The binder covered a patch of the target where strands, loops and a short helix come together. That target was a Sigma 54 modulation/S30EA ribosomal protein C-terminal domain-containing protein, possibly just one domain of it. Nothing was measured in a lab: all structures and binding outcomes here are computed predictions.

Target: MNRLQTRPRAEVLVETRGAVSAGAPEYARGKVAAVLERLDEPVLAVRVRLAQEANHAVARPSLAQVVVDLNGRPVRAHVAAATMREAVDLLQDRLAARLARLRHHRRGPEHRPEHRPEQRPAHRPERRVRPPEERQVVRHKSYGLARRAPLDAVGELEAMDYDFHLFTDADSGRESVVYRGTAGGYRLASAGPLPAAAVPGLVASRLGVPVLTPGQARGRLDLSGLPFVFFTDAATGRGNVLYHRYDGHYGLITPAG

Starting minibinder: MRRFRRLIRRLIRYIRRGQFQQARRALYDYAEDNGLPDREFEALQRFIQRAQQRFEDDDDDKR

Predicted complex (target, then binder):
């Protein structure tokens, strides 16, 4: 009996950090591979990262992330859970959901289901609690922002499983951010003018973009209870994002050029 | 004006219940939907923070 040949796929690379159980890498490999077998497009690379937090005060210390190069387009999912087995199971489900959303976006408008964001990210890693005086900017990303229409930026937010996405608005040329609203839907904030016409599925924020120094941005973020703040830097006039990292410190994103 | 009074009542209700993150979210959602001058937005943020600090100080005193 000749063996049925399944579609070839890129090898699933698994990296671990912390006291990850010995069986978890192979479990993750199998779960991710099962999702990818159903795809019609070439999978060029697959990287899984499993991380186990040692801190017993963290309710969801088992972290799982995957990035898939789907025919030259990156797709990412990340989750946290109480156990590594649960994290991997959730990762599989979230990856499948993200890939399914990409297939629907590639259909013509008359075949596309109603575009709706997820209500909120499920199973995100918990942010480590730190006193405000111990928090530092430990990551500073500076890069040329992608020039996008706002709905294309939403597509990237979804594909990469981001909580927010900083980009250059194609019409205004100004720094802008898309993110999920707390009541559902997507929001847009911009250092430039907001769109004059309503964009289905995207509601412009009427909260003004504050002009802040880095110190004021930290204060605003700490008081907000939100994962990030988008602001115009008082010294440069450019739109920046300061955000809470999962390790309890801050990250800063600034546009280059 | 009536929307803003309802916001204030909602914030006070959350604060009385010790639900400070819900208060912050309600303030933020209101500002996104309706707009709010930056000075007033910051004042309400500080109000919620001070209320939380008083709540935590009172809890510590009872221990």
């Amino acid at each position: 009996m000749n063996r049925l040949q399944t579609r070839p796929r890129a090898e699933v690379l698994v990296e671990t950090r912390g006291a990850v159980s010995a069986g978890a890498p192979e479990y993750a490999r199998g779960k991710v591979a099962a999702v990818l077998e159903r795809l019609d497009e070439p999978v060029l690379a697959v990287r899984v990262r499993l991380a186990q937090e040692a801190n017993h005060a963290v309710a969801r210390p088992s972290l799982a992330q995957v990035v898939v190069d789907l025919n030259g387009r990156p797709v990412r999912a990340h989750v946290a859970a109480a156990t590594m087995r649960e994290a991997v199971d959730l990762l599989q489900d979230r990856l499948a959901a993200r890939l399914a959303r990409l297939r629907h976006h590639r259909r013509g408008p008359e075949h596309r289901p109603e575009h709706r964001p997820e209500q909120r990210p499920a199973h995100r890693p918990e942010r480590r609690v730190r006193p405000p005086e111990e928090r530092q900017v430990v990551r500073h990303k500076s890069y040329g922002l992608a020039r996008r229409a706002p709905l294309d930026a939403v597509g990237e937010l979804e594909a990469m499983d981001y909580d927010f996405h900083l980009f250059t608005d194609a019409d205004s040329g100004r720094e802008s951010v898309v993110y999920r609203g707390t009541a559902g839907g997507y929001r847009l904030a911009s250092a430039g003018p907001l769109p004059a016409a309503a964009v289905p599925g995207l509601v412009a924020s009427r909260l003004g973009v504050p002009v802040l120094t880095p110190g004021q941005a930290r204060g605003r973020l700490d008081l907000s209870g939100l994962p990030f703040v988008f602001f115009t830097d008082a010294a440069t006039g450019r739109g920046n994002v300061l955000y809470h990292r999962y390790d309890g410190h801050y990250g800063l994103i600034t546009p280059a050029g | 004006m009536r929307r803003f009074r309802r916001l204030i009542r909602r914030l006070i209700r959350y604060i009385r219940r010790g639900q400070f993150q819900q208060a912050r979210r309600a303030l933020y959602d209101y500002a996104e939907d309706n707009g709010l001058p930056d000075r007033e937005f910051e004042a309400l943020q500080r109000f919620i923070q001070r209320a939380q600090q008083r709540f935590e100080d009172d809890d510590d005193d009872k221990r």

The binder had 63 residues, so higher residue numbers always belong to the target. Each candidate was made from, and compared with, the best design so far, called the working design.

## Candidate 1: Arg25Lys and Glu32Asp

Both positions lay in the binder's second helix. Arg25 rested against the target's Thr182, while Glu32 formed a salt bridge with Arg187 and hydrogen bonds with Tyr179 and Ser205. The candidate was a poorer predicted binder, with no reliable placement on the target. Aspartate may have been too short, though Lys25 could share the blame.

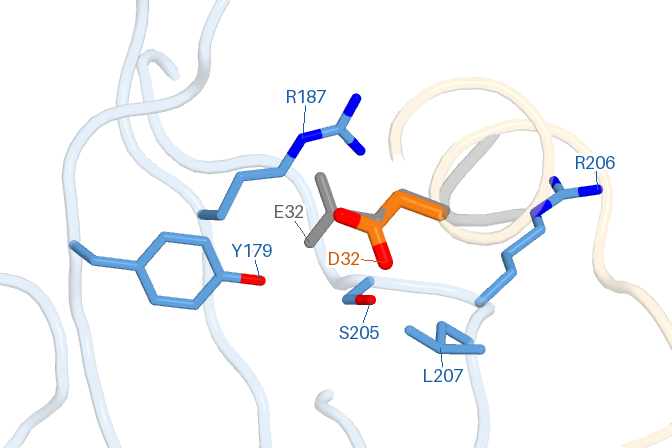
Glu32Asp overlaid on the earlier pose near Tyr179 and Arg187, with the old side chain gray, the new one orange and target residues blue. The close-ups each come from a single predicted structure, whose polar contacts are dashed; the description keeps to bonds found in a majority of the models.

## Candidate 2: Gln49His

Gln49, in the binder's third helix, touched the target's Leu223. The substitution was predicted to be harmless but no improvement, and was left out. Histidine simply made the same contact.

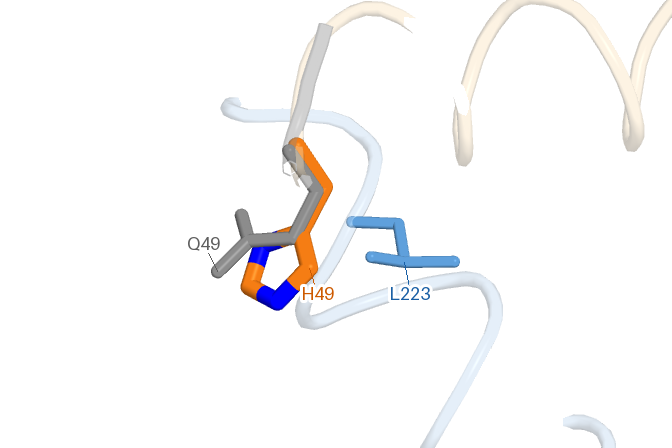
Gln49His beside the target's Leu223.

## Candidate 3: Glu32Lys

This reversed the charge that paired with the target's Arg187. It was predicted to be harmful, and no dependable complex emerged. Lysine would probably repel the arginine that glutamate had attracted.

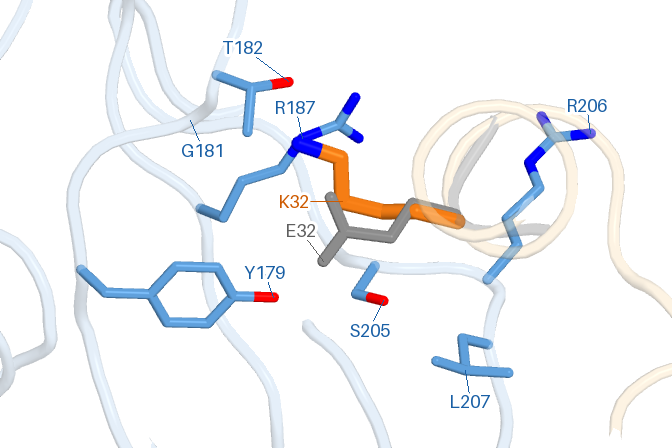
Glu32Lys overlaid on the earlier pose near Tyr179, Arg187 and Ser205.

## Candidate 4: Tyr28Ile

Tyr28, in the second helix, hydrogen-bonded to the target's Tyr179 and lay against Leu207 and Leu226. The candidate scored above the working design and replaced it. Of those partners, isoleucine kept only Leu226, while the binder's Arg46 picked up Leu223 and Glu32 lost its bond to Ser205. A compact hydrophobic side chain may fit better here, though the contacts alone did not explain the gain.

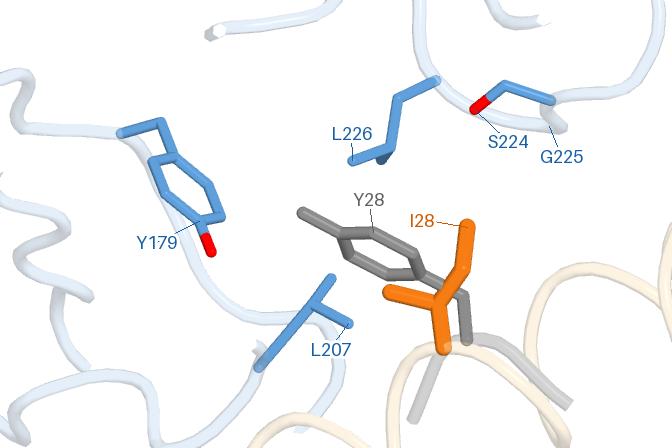
Tyr28Ile with Tyr179, Leu207 and Leu226.

## Candidate 5: Asp38Asn and Gln49His

In the third helix, Asp38 formed a salt bridge with the target's Arg220, and Gln49 touched Leu223. The pair gave a better predicted binder and was carried forward. Asn38 hydrogen-bonded to Arg220 and the Gly208 backbone and packed against Pro210, while His49 stayed on Leu223. An amide can donate a hydrogen bond as well as accept one, which may suit this loop. His49 had been neutral earlier, hinting at Asn38, but Asn38 was never tried alone.

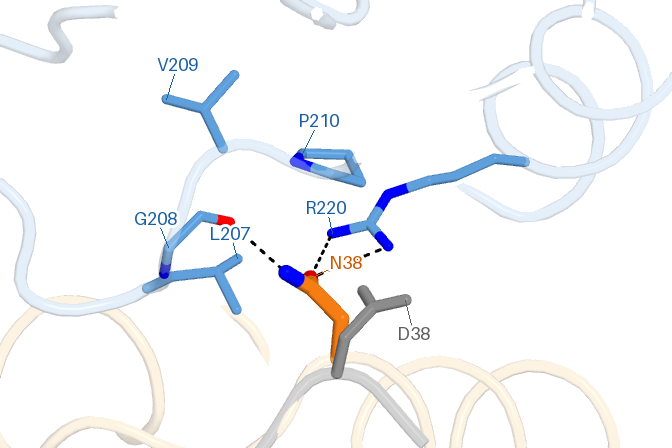
Asp38Asn with Gly208, Pro210 and Arg220.

## Candidate 6: Leu36Asn

Leu36, in the loop between the second and third helices, only grazed the target's Arg206 and Leu207. The candidate was expected to be a much weaker binder and could not be placed with confidence. So little contact hardly explained this; leucine may have supported the binder's own fold.

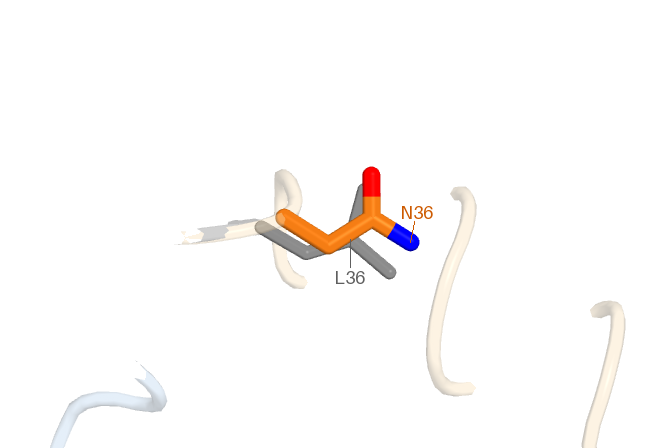
Leu36Asn, with no target residue close enough to draw.

## Candidate 7: Glu32Phe

Glu32 still held the target's Tyr179 and Arg187 through its carboxylate. With phenylalanine, the design scored far below the working design. The ring packed against both residues and Leu207, but the salt bridge and side-chain hydrogen bond were gone. Packing apparently could not replace them.

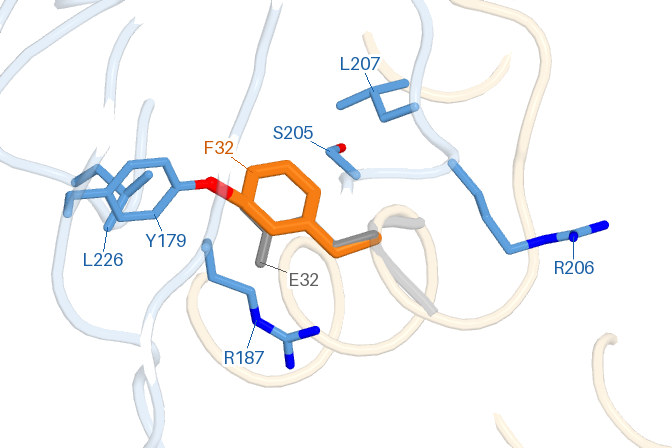
Glu32Phe with Tyr179, Arg187 and Leu207.

## Candidate 8: Arg24Leu and Asp29Leu

In the second helix, Arg24 touched the target's Gly225, and Asp29 hydrogen-bonded to Thr182. Together the substitutions were predicted to be harmful. Leu24 only brushed Leu223 and Ser224, and Leu29 leaned on Ala183. Losing the Thr182 bond may have mattered, but the two effects could not be separated.

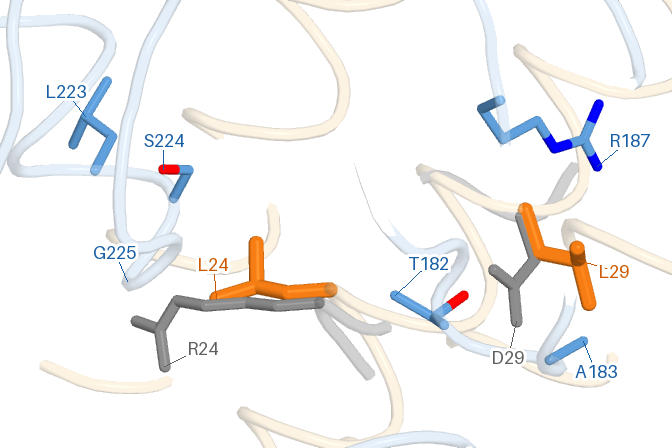
Arg24Leu and Asp29Leu with Thr182, Ala183, Leu223 and Gly225.

## Candidate 9: Ala31Thr and Leu36Phe

Ala31, in the second helix, sat against the target's Leu207 and shared a backbone hydrogen bond with it; Leu36 made only glancing contact nearby. This was a much poorer predicted binder, with an uncertain pose. Either larger side chain might have crowded the close backbone approach or disturbed the binder's fold.

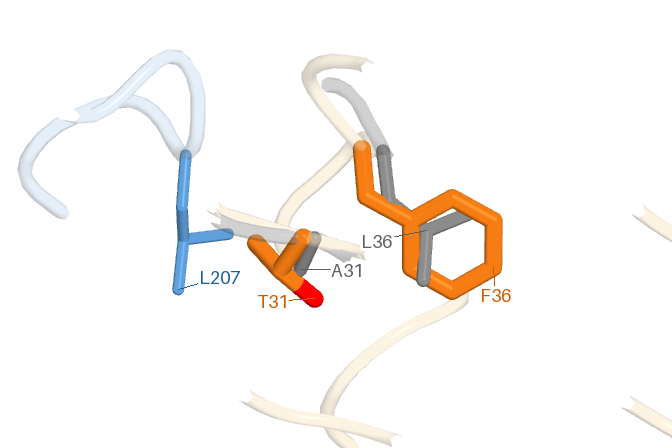
Ala31Thr and Leu36Phe overlaid on the earlier pose beside Leu207.

## Candidate 10: Gln21Phe and Glu32His

Gln21, in the second helix, skimmed the target's Gly225, while Glu32 paired with Arg187. The candidate scored far below the working design, and no trustworthy pose was found. Losing the negative charge was a plausible cause, although Phe21 may have contributed.

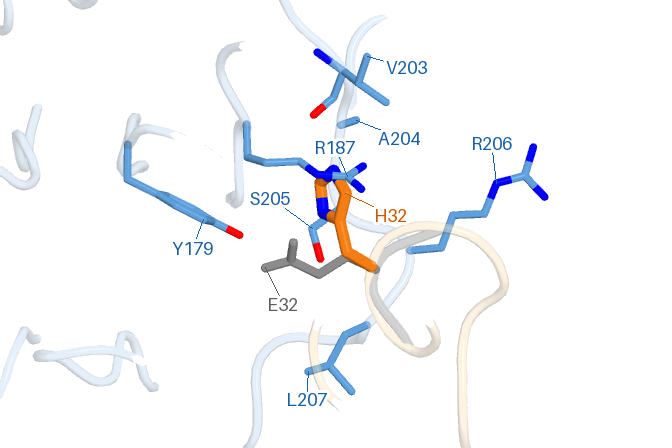
Glu32His overlaid on the earlier pose near Tyr179, Arg187 and Ser205.

## Candidate 11: Gln45Asp and Arg46Lys

Both third-helix residues faced the target's Leu223, Gln45 packing against it and Arg46 just reaching it. The result was expected to be a far weaker binder and had no convincing placement. A short, charged aspartate would probably make a poor partner for leucine, but it was not tested separately.

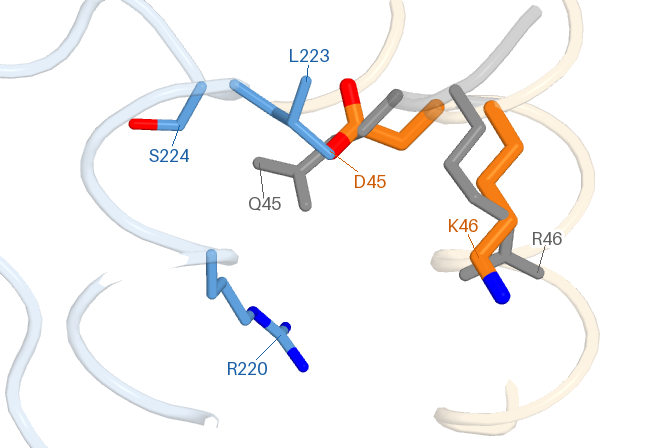
Gln45Asp and Arg46Lys with Arg220, Leu223 and Ser224.

## Candidate 12: Gln45Arg and Arg46Tyr

The same two neighbors of the target's Leu223 now received large side chains. The pair was predicted to be very harmful, again leaving the pose unresolved. Arg45 might have been repelled by the target's Arg220, or Tyr46 might have fitted badly.

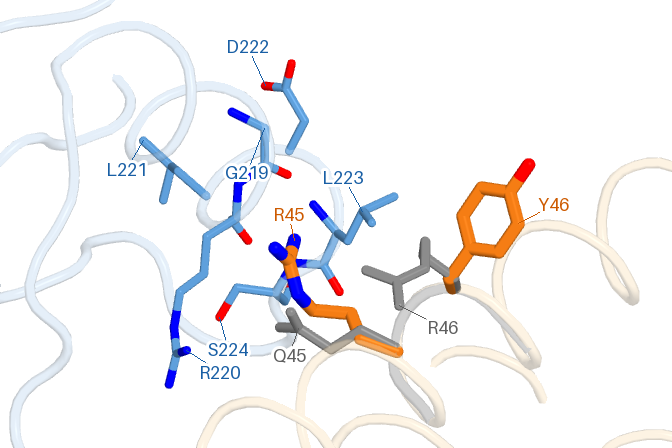
Gln45Arg and Arg46Tyr overlaid on the earlier pose near Arg220 and Leu223.

## Candidate 13: Glu32Trp

The largest side chain replaced the glutamate that bound the target's Tyr179 and Arg187. It made a far poorer predicted binder. Tryptophan kept a hydrogen bond to Tyr179 and spread onto Gly181, Thr182, Leu207 and Leu226, but could not form the salt bridge. Charge seemed to count for more here than coverage.

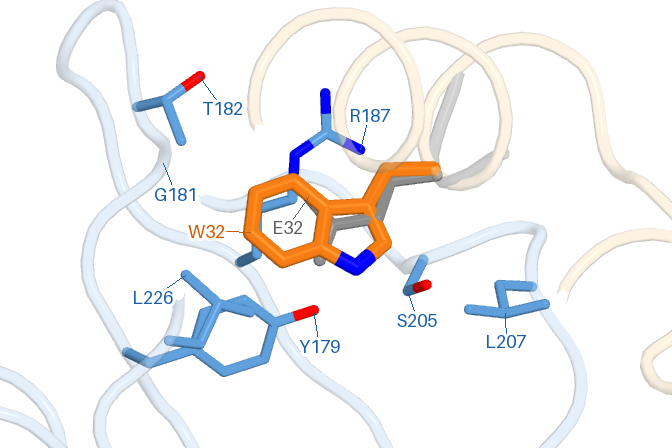
Glu32Trp with Tyr179, Thr182, Arg187 and Leu226.

## Candidate 14: Gln45Met and Asp57Arg

Gln45 lay against the target's Leu223, while Asp57, farther along the third helix, had no lasting target contact. The candidate was expected to be a stronger binder and became the working design. Met45 packed on both Leu223 and Ser224, and the binder's Glu42 and Arg46 regained packing on Arg220 and Leu223, respectively, as the second helix shed a few contacts. Flexible, nonpolar methionine plausibly suited the leucine. Arg57 stayed off the target, but an indirect contribution remained possible.

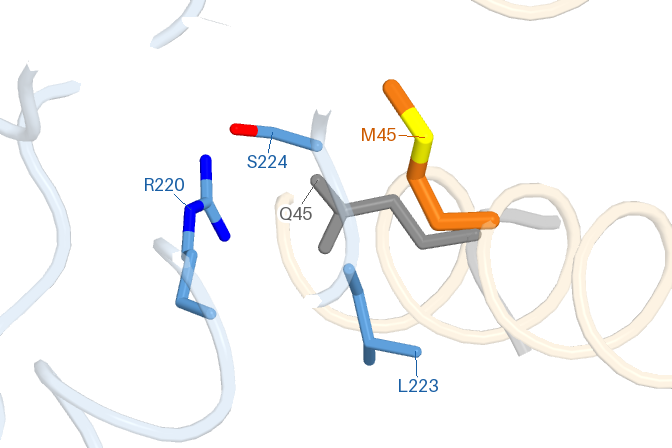
Gln45Met with Arg220, Leu223 and Ser224.

## Candidate 15: Glu32Asp and Phe41Leu

Glu32 paired with the target's Arg187, and Phe41, in the third helix, spanned Leu207 and Arg220. The candidate scored well below the working design, a large drop. Asp32 hydrogen-bonded to Tyr179 and Ser205 but lost the salt bridge, while Leu41 touched only Leu207. The binder's Asn38 also let go of Gly208. Both replacements may have lacked the necessary reach.

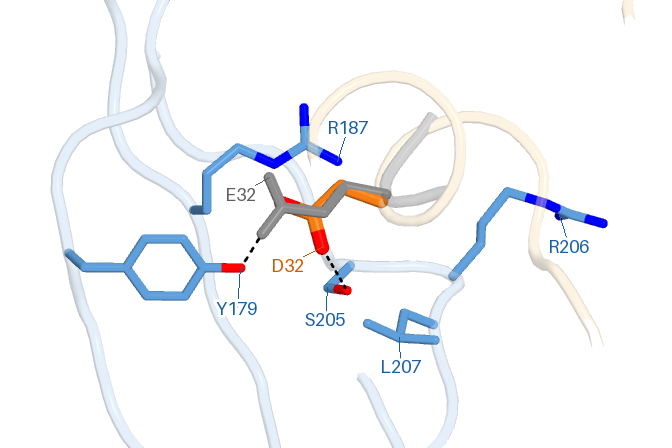
Glu32Asp with Tyr179, Arg187 and Ser205.

## What the predictions favor

Candidate 14 was the best overall, a far better predicted binder than the start, with a confidently modelled interface. It carried Tyr28Ile, Asp38Asn, Gln45Met, Gln49His and Asp57Arg.

Final design: MRRFRRLIRRLIRYIRRGQFQQARRALIDYAEDNGLPNREFEALMRFIHRAQQRFERDDDDKR

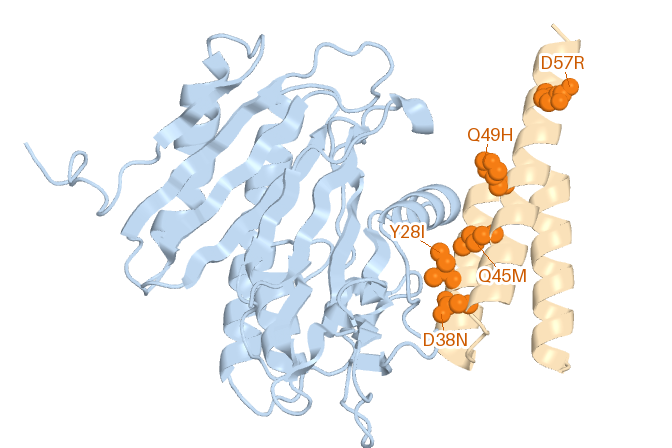
The final complex, with the target pale blue, the binder pale orange and side chains that differ from the start as orange spheres.

The predictions favored glutamate at binder position 32, with the charge and length to hold the target's Arg187 and Tyr179. Every candidate that replaced it fared worse. Around it, Asp29 bonded to Thr182, Asp33 paired with Arg187, and small Ala31 sat backbone to backbone with Leu207.

Nonpolar side chains suited the target's leucines: Ile28 on Leu226, Phe41 on Leu207 and, with less certainty, Met45 on Leu223. Near Arg220, the best design combined a neutral amide at 38 with an acid at 42, while position 49 accepted glutamine or histidine.

The predictions argued against replacing Leu36, despite its slight target contact. Paired substitutions also suggested, more tentatively, avoiding charge at 45, extra bulk at 31, a smaller side chain at 41, and leucines at 24 and 29.